The site on this cytotoxin, from unclassified Candidatus Omnitrophota, poses a mixed chemical problem. Aliphatic and aromatic side chains lie where helices meet a strand, with lysines and glutamates beside them, so a binder has to cover a nonpolar surface while accommodating charges of both signs. The binder here is a nanobody. Nothing was tested at the bench, and all structures and changes in binding are model predictions.

Target sequence: MKNKKVVLSKTYEKAFARLPKEIREAAYEKIAFFLKDPSHPSLRVKKIKGTSYVWEMSVTMNYRITLQIGEDEVILRTTGTHDILRTR

Starting nanobody: QVQLQESGGGLVQAGGSLRLSCAKSGRTIRIASMGWFRQAPGKEREFVAAIWSFADRTNYADSVKGRFTILRDKGMNTAYLQMNSLEPEDTAVYYCAASRYLSLDLSDMEFWGQGTQVTVSS

A model of the two together, with the target as the first chain:
């Protein structure tokens, strides 16, 4: 995962804007940390069962970011409460 | 096909202020980060400030924290650098940069302006 570029999707931008203010700040910190050290256990980066390419990362206990991890890029797909894992 | 154009540079006395602007034009491409870098004569280009497209989150070089503020419009078509309490050490060519990637790193910037000169006299 080192040296992969991180891009945004339109879905992520819209979802991020709907987050509560304090969750937006937490998401920022997690993304910044992910850019520096994507394998750190505290990020809780995990593949979502039933997909070959979609991952989740913890923002807080109840909030998540979903990721698509490709060969050269990581796409931030969406964010929200853990319910987003059902639609990814 | 994405073009960046800086403006607002010039000569200012120490302690003064300037506001730089950077306008993005050309092909519509989703920009995730915009930022400012600077290069003084005989030195390497260095990071000054950056902002991500979808939030208020900013990052600053230690040498400018508290004095400079980066701002953007909602669509990420314009970024600004408000420079207060300018010092002679701030004298440099200031470059606007942008990327499709979330980054604060010089090496990840994909699009660059031509630069605008800022000169701070004592």
């Amino acid at each position: 995962m080192k040296n992969k570029k991180v891009v945004l999707s339109k879905t992520y931008e819209k979802a991020f804007a709907r987050l509560p203010k304090e969750i937006r700040e937490a998401a920022y910190e997690k993304i910044a940390f992910f850019l520096k050290d994507p394998s750190h256990p505290s990020l809780r980066v995990k593949k979502i069962k039933g997909t070959s390419y979609v991952w989740e990362m913890s923002v807080t206990m109840n909030y998540r970011i979903t990721l698509q991890i490709g060969e050269d890029e990581v796409i931030l797909r969406t964010t929200g409460t853990h319910d987003i894992l059902r639609t990814r | 096909q994405v073009q960046l154009q800086e403006s607002g540079g010039g000569l200012v006395q120490a302690g003064g202020s300037l506001r730089l602007s950077c306008a993005k034009s050309g092909r519509t491409i989703r920009i995730a980060s915009m930022g400012w870098f600077r290069q003084a004569p005989g030195k390497e280009r260095e990071f000054v400030a950056a902002i991500w497209s979808f939030a208020d989150r900013t990052n600053y070089a230690d040498s400018v924290k508290g004095r400079f503020t980066i701002l953007r419009d909602k669509g990420m078509n314009t970024a600004y650098l408000q420079m207060n309490s300018l010092e002679p050490e701030d004298t440099a060519v200031y470059y606007c940069a942008a990327s499709r990637y979330l980054s604060l790193d010089l090496s990840d910037m994909e699009f660059w302006g031509q630069g605008t000169q800022v000169t701070v006299s004592s």

Numbering is sequential along each chain rather than by an antibody scheme, and residues belong to the nanobody unless marked as the target's. At the start, R30 in CDR1 forms a salt bridge with target E13, and F54 in CDR2 lies against target L8, Y12, E13 and F16. In CDR3, L102 makes a backbone-to-backbone hydrogen bond with target V6, and D108 pairs with target K5. Each trial modifies and is compared with the reference, the best design so far, initially the starting nanobody.

Trial 1 combines R57K in CDR2 with L102F and E110D in CDR3, and predicted affinity decreases. In the reference, R57 touches target Y28 and pairs with target E29, L102 touches target V6 and L8, and E110 has no stable contact. The mutant cannot be placed reliably, so the cause is unresolved.

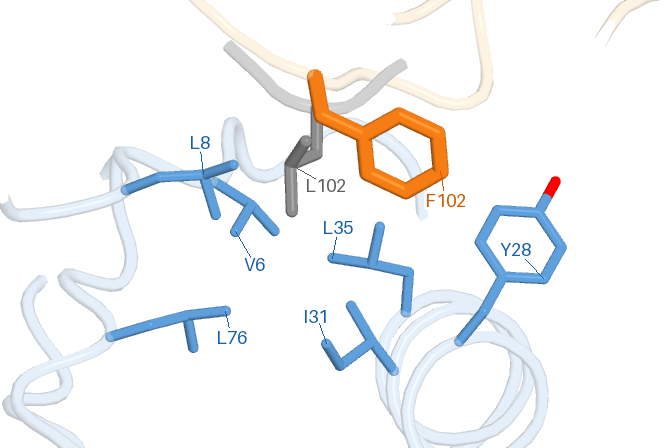
L102F is shown near target V6, L8, I31 and L35, with the old side chain gray, the new one orange and target residues blue. Here and below, any dashes link polar atoms that lie close in one sampled model; only those that persist from model to model count as bonds in the text.

Trial 2, with W52F and S53N in CDR2 alongside L102F, gives a poorer predicted binder. Beforehand, W52 covers target Y28, I31, A32 and L35, and S53 hydrogen-bonds to target E13. A smaller ring might cover less of that surface, but there is no dependable mutant complex in which to check.

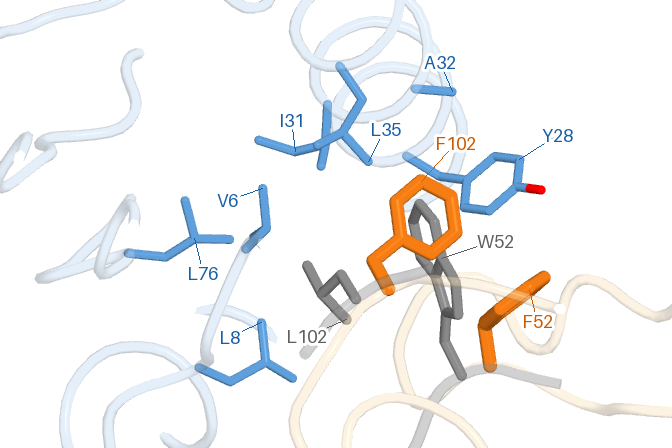
L102F and W52F appear with target V6, L8, Y28, I31, A32 and L35.

Trial 3 makes the single CDR3 mutation S99T, and predicted affinity increases. Neither serine nor threonine holds a steady contact with the target, although F54 gains one with target I31. The added methyl group may act indirectly, perhaps by adjusting loop shape. This design becomes the reference.

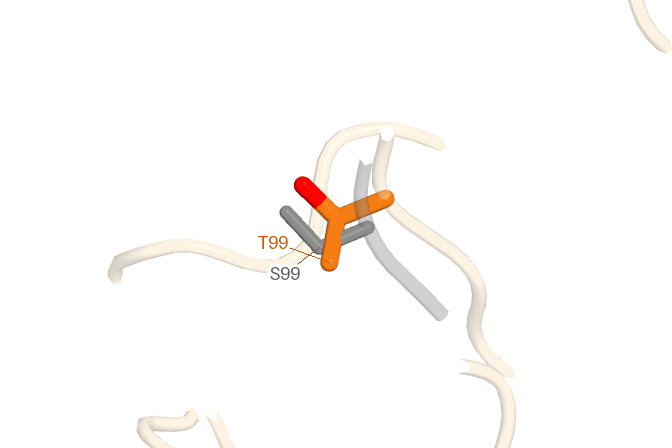
S99T is shown with no target residue near enough to draw.

In trial 4, S53G in CDR2 with Y101F and D108G in CDR3 is expected to hurt binding. F101 keeps the tyrosine's contacts with target K5 and V7, while G53 gives up marginal ones with target L8 and E13. G108 loses both the packing and the salt bridge with target K5, a plausible cost that this combination does not isolate.

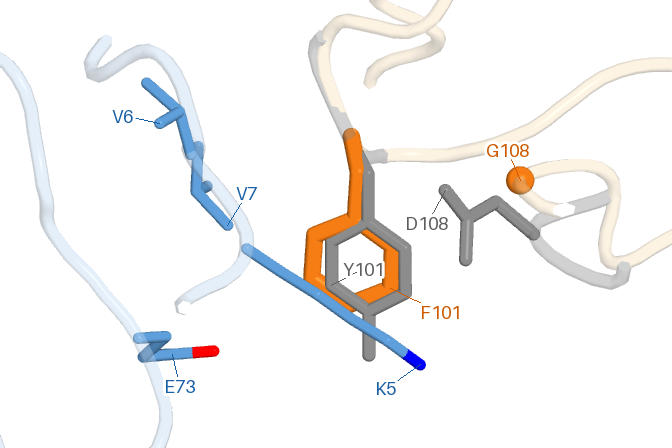
Y101F and D108G are drawn beside target K5, V6, V7 and E73.

Trial 5 places one mutation in each CDR, R30Q, N59G and R100K, and lowers predicted affinity. Q30 trades the salt bridge with target E13 for a hydrogen bond and no longer reaches target L8 or S9. G59 loses a glancing contact with target Y28, whereas K100 preserves the arginine's salt bridge with target E73. Their separate effects are unknown.

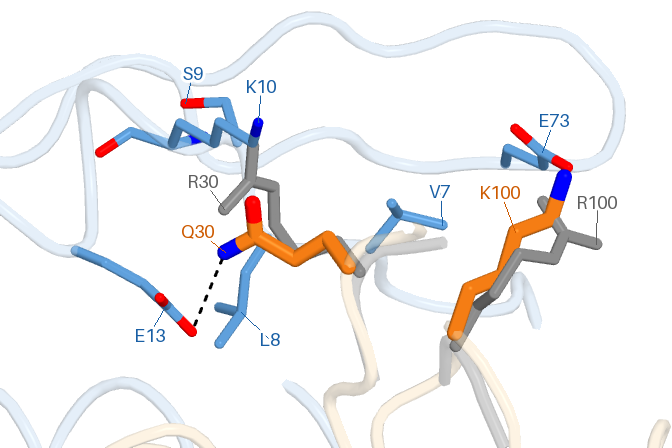
R30Q and R100K appear with target L8, S9, K10, E13 and E73.

Trial 6 introduces F54L and D56G in CDR2 and S107N in CDR3, and the result is a far better predicted binder. L54 retains target L8, Y12 and F16, exchanges target I31 for E13, and adds a backbone hydrogen bond to target Y28. Positions 56 and 107 have no stable contact before or after, and both W52 and L102 lose contact with target L35. Leucine may seat the loop better than the bulkier ring, and glycine may let it turn more easily, but no one mutation can be credited. All three pass into the reference.

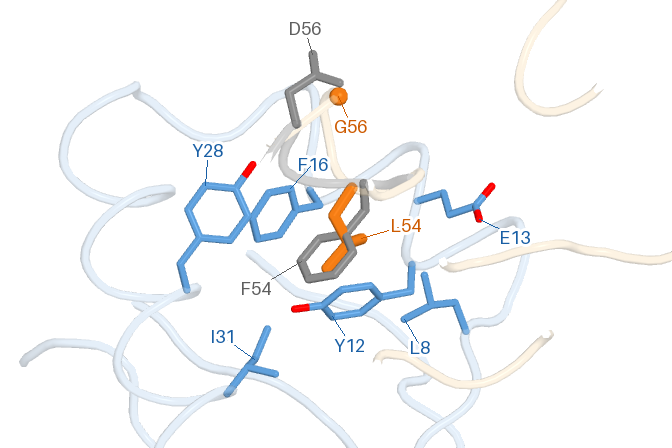
F54L and D56G are shown with target L8, Y12, E13, F16, Y28 and I31.

With R57N, Y101T and L102F in trial 7, predicted affinity decreases sharply. In the reference, R57 now pairs with target E25 while resting on target Y28, and Y101 lies against target K5 and V7. Shorter side chains could forfeit these contacts, though the mutant's binding mode is too uncertain to tell.

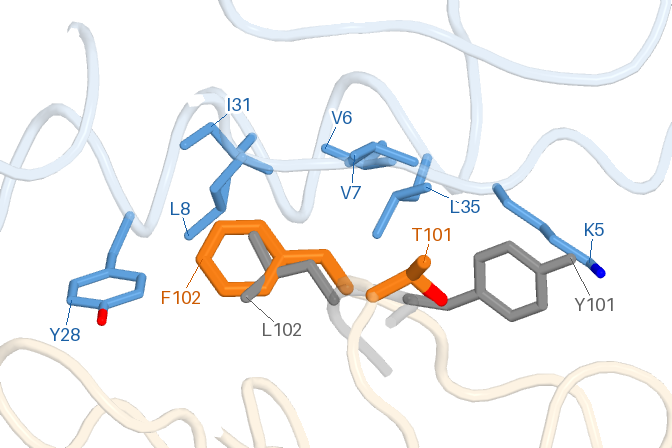
L102F and Y101T are drawn near target K5, V6, V7 and L8.

Trial 8 tests L54V alone and yields a much poorer predicted binder. Valine still touches target L8, Y12 and F16, keeps the backbone hydrogen bond and adds packing against target Y28. However, both position 54 and R30 stop packing against target E13. Being shorter and branched at the β-carbon, valine probably fits this pocket less well.

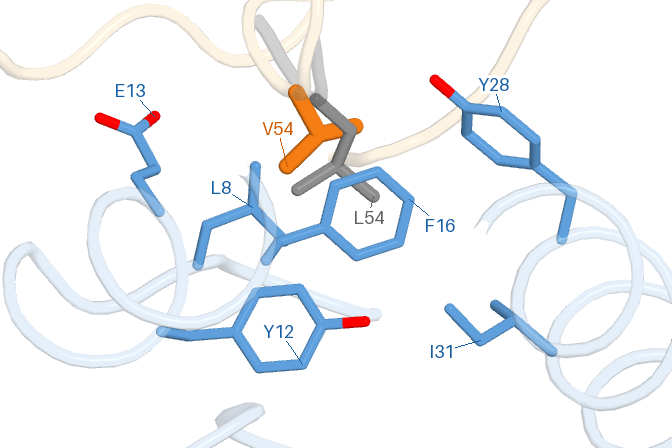
L54V is shown among target L8, Y12, E13, F16 and Y28.

Trial 9 isolates L102F, which leaves predicted affinity essentially unchanged. The backbone hydrogen bond to target V6 persists, and the ring leaves target L8 to reach target Y28, I31, A32 and L35. Meanwhile L54 loses its hydrogen bond to target Y28, and D108 its packing against target K5. Gains and losses may cancel, and the reference keeps leucine.

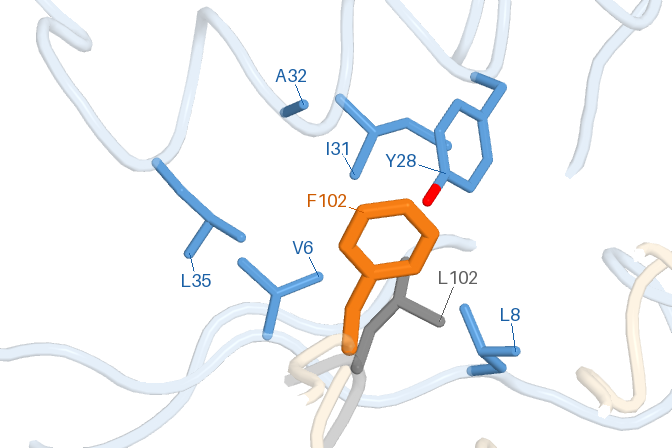
L102F appears with target V6, L8, Y28, I31, A32 and L35.

In trial 10, R57I, R100N and L102I together are expected to hurt binding severely. The two arginines form salt bridges with target E25 and E73, respectively, which neutral replacements cannot do. No reliable complex emerges, so it is unclear whether I102 keeps the backbone pairing with target V6.

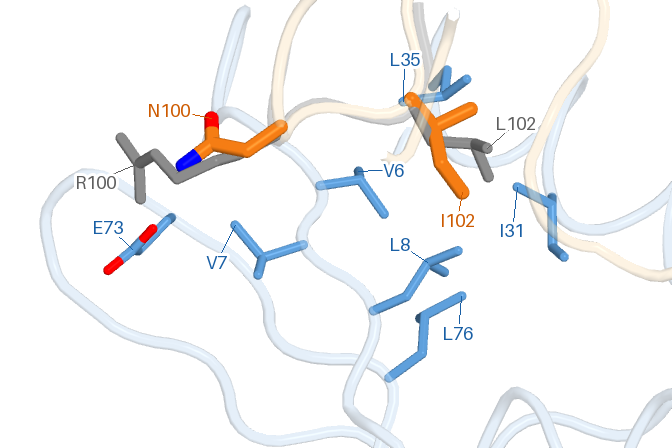
L102I and R100N are drawn with target V6, V7, L8 and E73.

Trial 11 makes only R57P, and predicted affinity decreases. Proline still touches target Y28 but loses the salt bridge with target E25, and A55 comes away from target F16. New backbone hydrogen bonds from S53 and G56 to target Y28, and a W52 contact with target L35, do not compensate. Both the lost charge and a reshaped CDR2 may contribute.

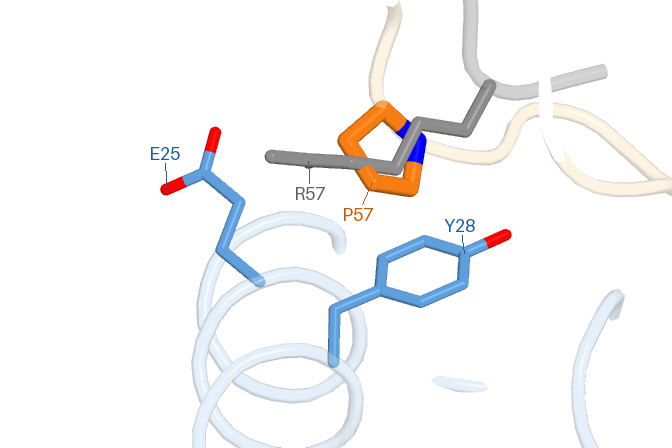
R57P is shown beside target E25 and Y28.

Trial 12, L54I, produces a far poorer predicted binder. Like valine, isoleucine keeps target L8, Y12 and F16 and the backbone hydrogen bond, but packs against target Y28 in place of E13. A55 also gains contact with target Y28. Because isoleucine and leucine are isomers, the result suggests that the position of the branch matters here, beyond size or hydrophobicity.

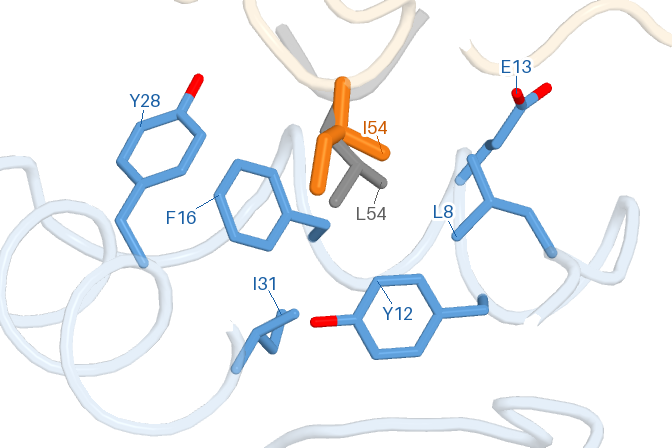
L54I appears among target L8, Y12, E13, F16 and Y28.

L54P, in trial 13, is expected to hurt binding, though less than valine or isoleucine. Proline holds target Y12, E13 and F16 but loses target L8 and the hydrogen bond to target Y28. Retaining target E13 may soften the penalty, although the contacts alone do not establish this.

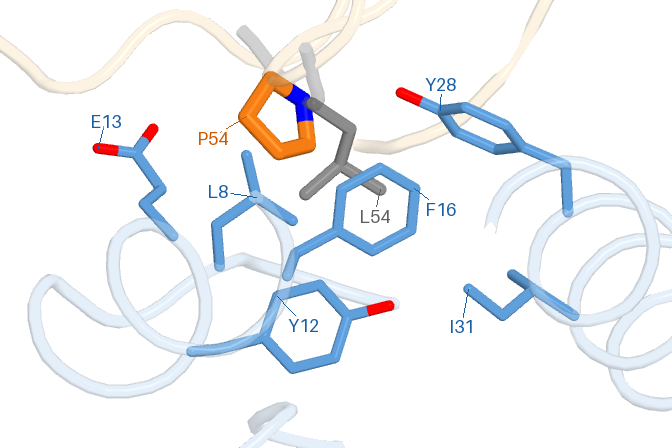
L54P is drawn with target L8, Y12, E13, F16 and Y28.

Trial 14 joins A32T in CDR1 with R57L and R100L, and predicted affinity falls steeply. T32 touches target L8 as alanine does. L57 lies against target F16 and Y28 without the bridge to target E25, and L100 loses target E73 with nothing in its place. The L54 hydrogen bond to target Y28 also disappears. The two lost charge pairs are a likely, but unisolated, cause.

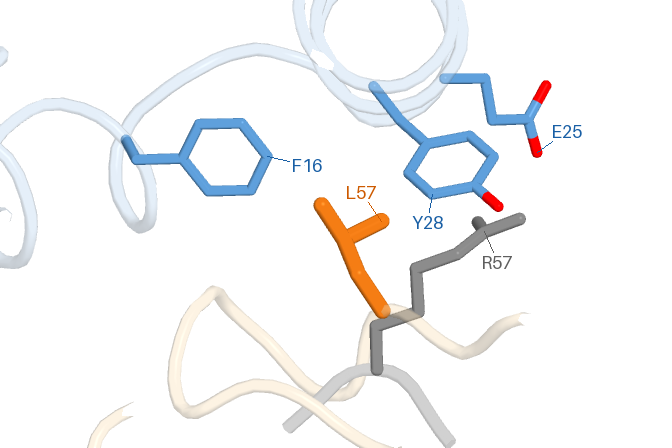
R57L is shown near target F16, E25 and Y28.

Trial 15 combines R30K, S53D and L54V into a much poorer predicted binder. In the reference, all three positions contact target E13, but the mutant has no trustworthy placement. L54V is unfavorable on its own, and an aspartate replacing the hydrogen-bonding serine could also repel that glutamate.

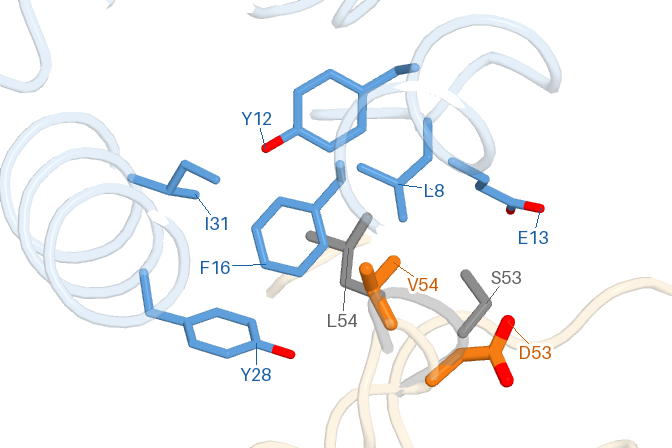
L54V and S53D appear with target L8, Y12, E13, F16 and Y28.

In trial 16, R30L is expected neither to help nor to hurt appreciably. Leucine gives up the salt bridge with target E13, keeps target S9 and K10, and adds target L8. Nonpolar packing may therefore substitute for this particular charge pair. The reference retains arginine.

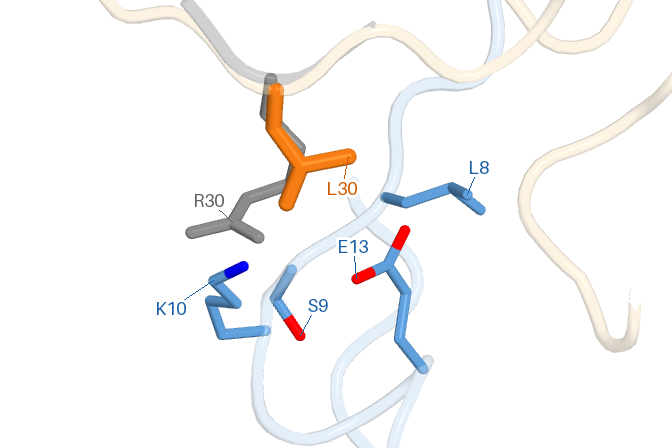
R30L is drawn beside target L8, S9, K10 and E13.

Trial 17 makes I31V in CDR1 together with L54V and D108L, and predicted affinity decreases greatly. V31 loses a faint contact with target E13, and V54 no longer touches target Y12 or E13. L108 stays against target K5 but cannot form the salt bridge, while R30 and L102 also lose some packing. Since L54V alone carries a large penalty, the share of the other mutations is unknown.

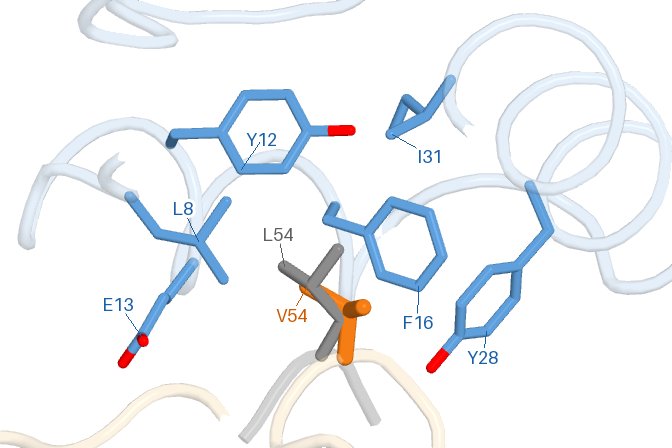
L54V is shown with target L8, Y12, E13, F16, Y28 and I31.

The best design overall is the reference established in trial 6. It carries F54L, D56G, S99T and S107N, has a confidently modelled interface, and is a far better predicted binder than the starting nanobody.

Final nanobody: QVQLQESGGGLVQAGGSLRLSCAKSGRTIRIASMGWFRQAPGKEREFVAAIWSLAGRTNYADSVKGRFTILRDKGMNTAYLQMNSLEPEDTAVYYCAATRYLSLDLNDMEFWGQGTQVTVSS

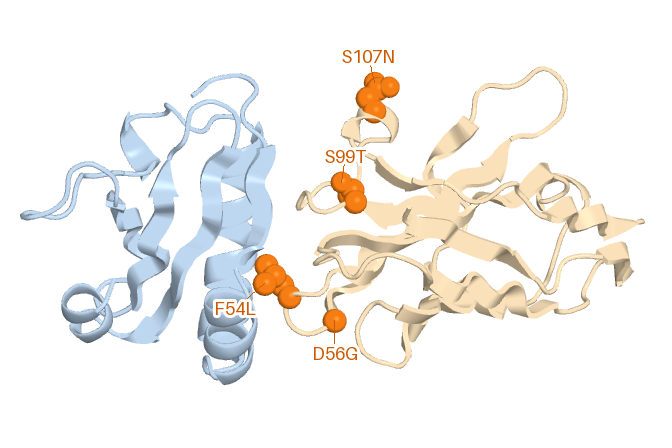
The whole final complex is shown with the target pale blue, the nanobody pale orange and the side chains that differ from the start as orange spheres.

For this target, the predictions favor leucine at position 54, set against target L8, Y12, E13 and F16 with its backbone bonded to target Y28, in a design that also has G56, T99 and N107. Along the target strand, they favor an aromatic residue at 101 over target K5 and V7, and leucine or phenylalanine at 102 with its backbone paired to target V6. Around these contacts, the preferred design matches R57 to target E25, R100 to target E73 and D108 to target K5, while S53 hydrogen-bonds to target E13, although the support for positions 53, 100, 101 and 108 comes only from combined mutations. Position 30 accepts either arginine or leucine. The predictions argue against β-branched residues at 54, proline at 54 or 57, and combinations that strip the charges from 57, 100 or 108, even when new nonpolar contacts appear.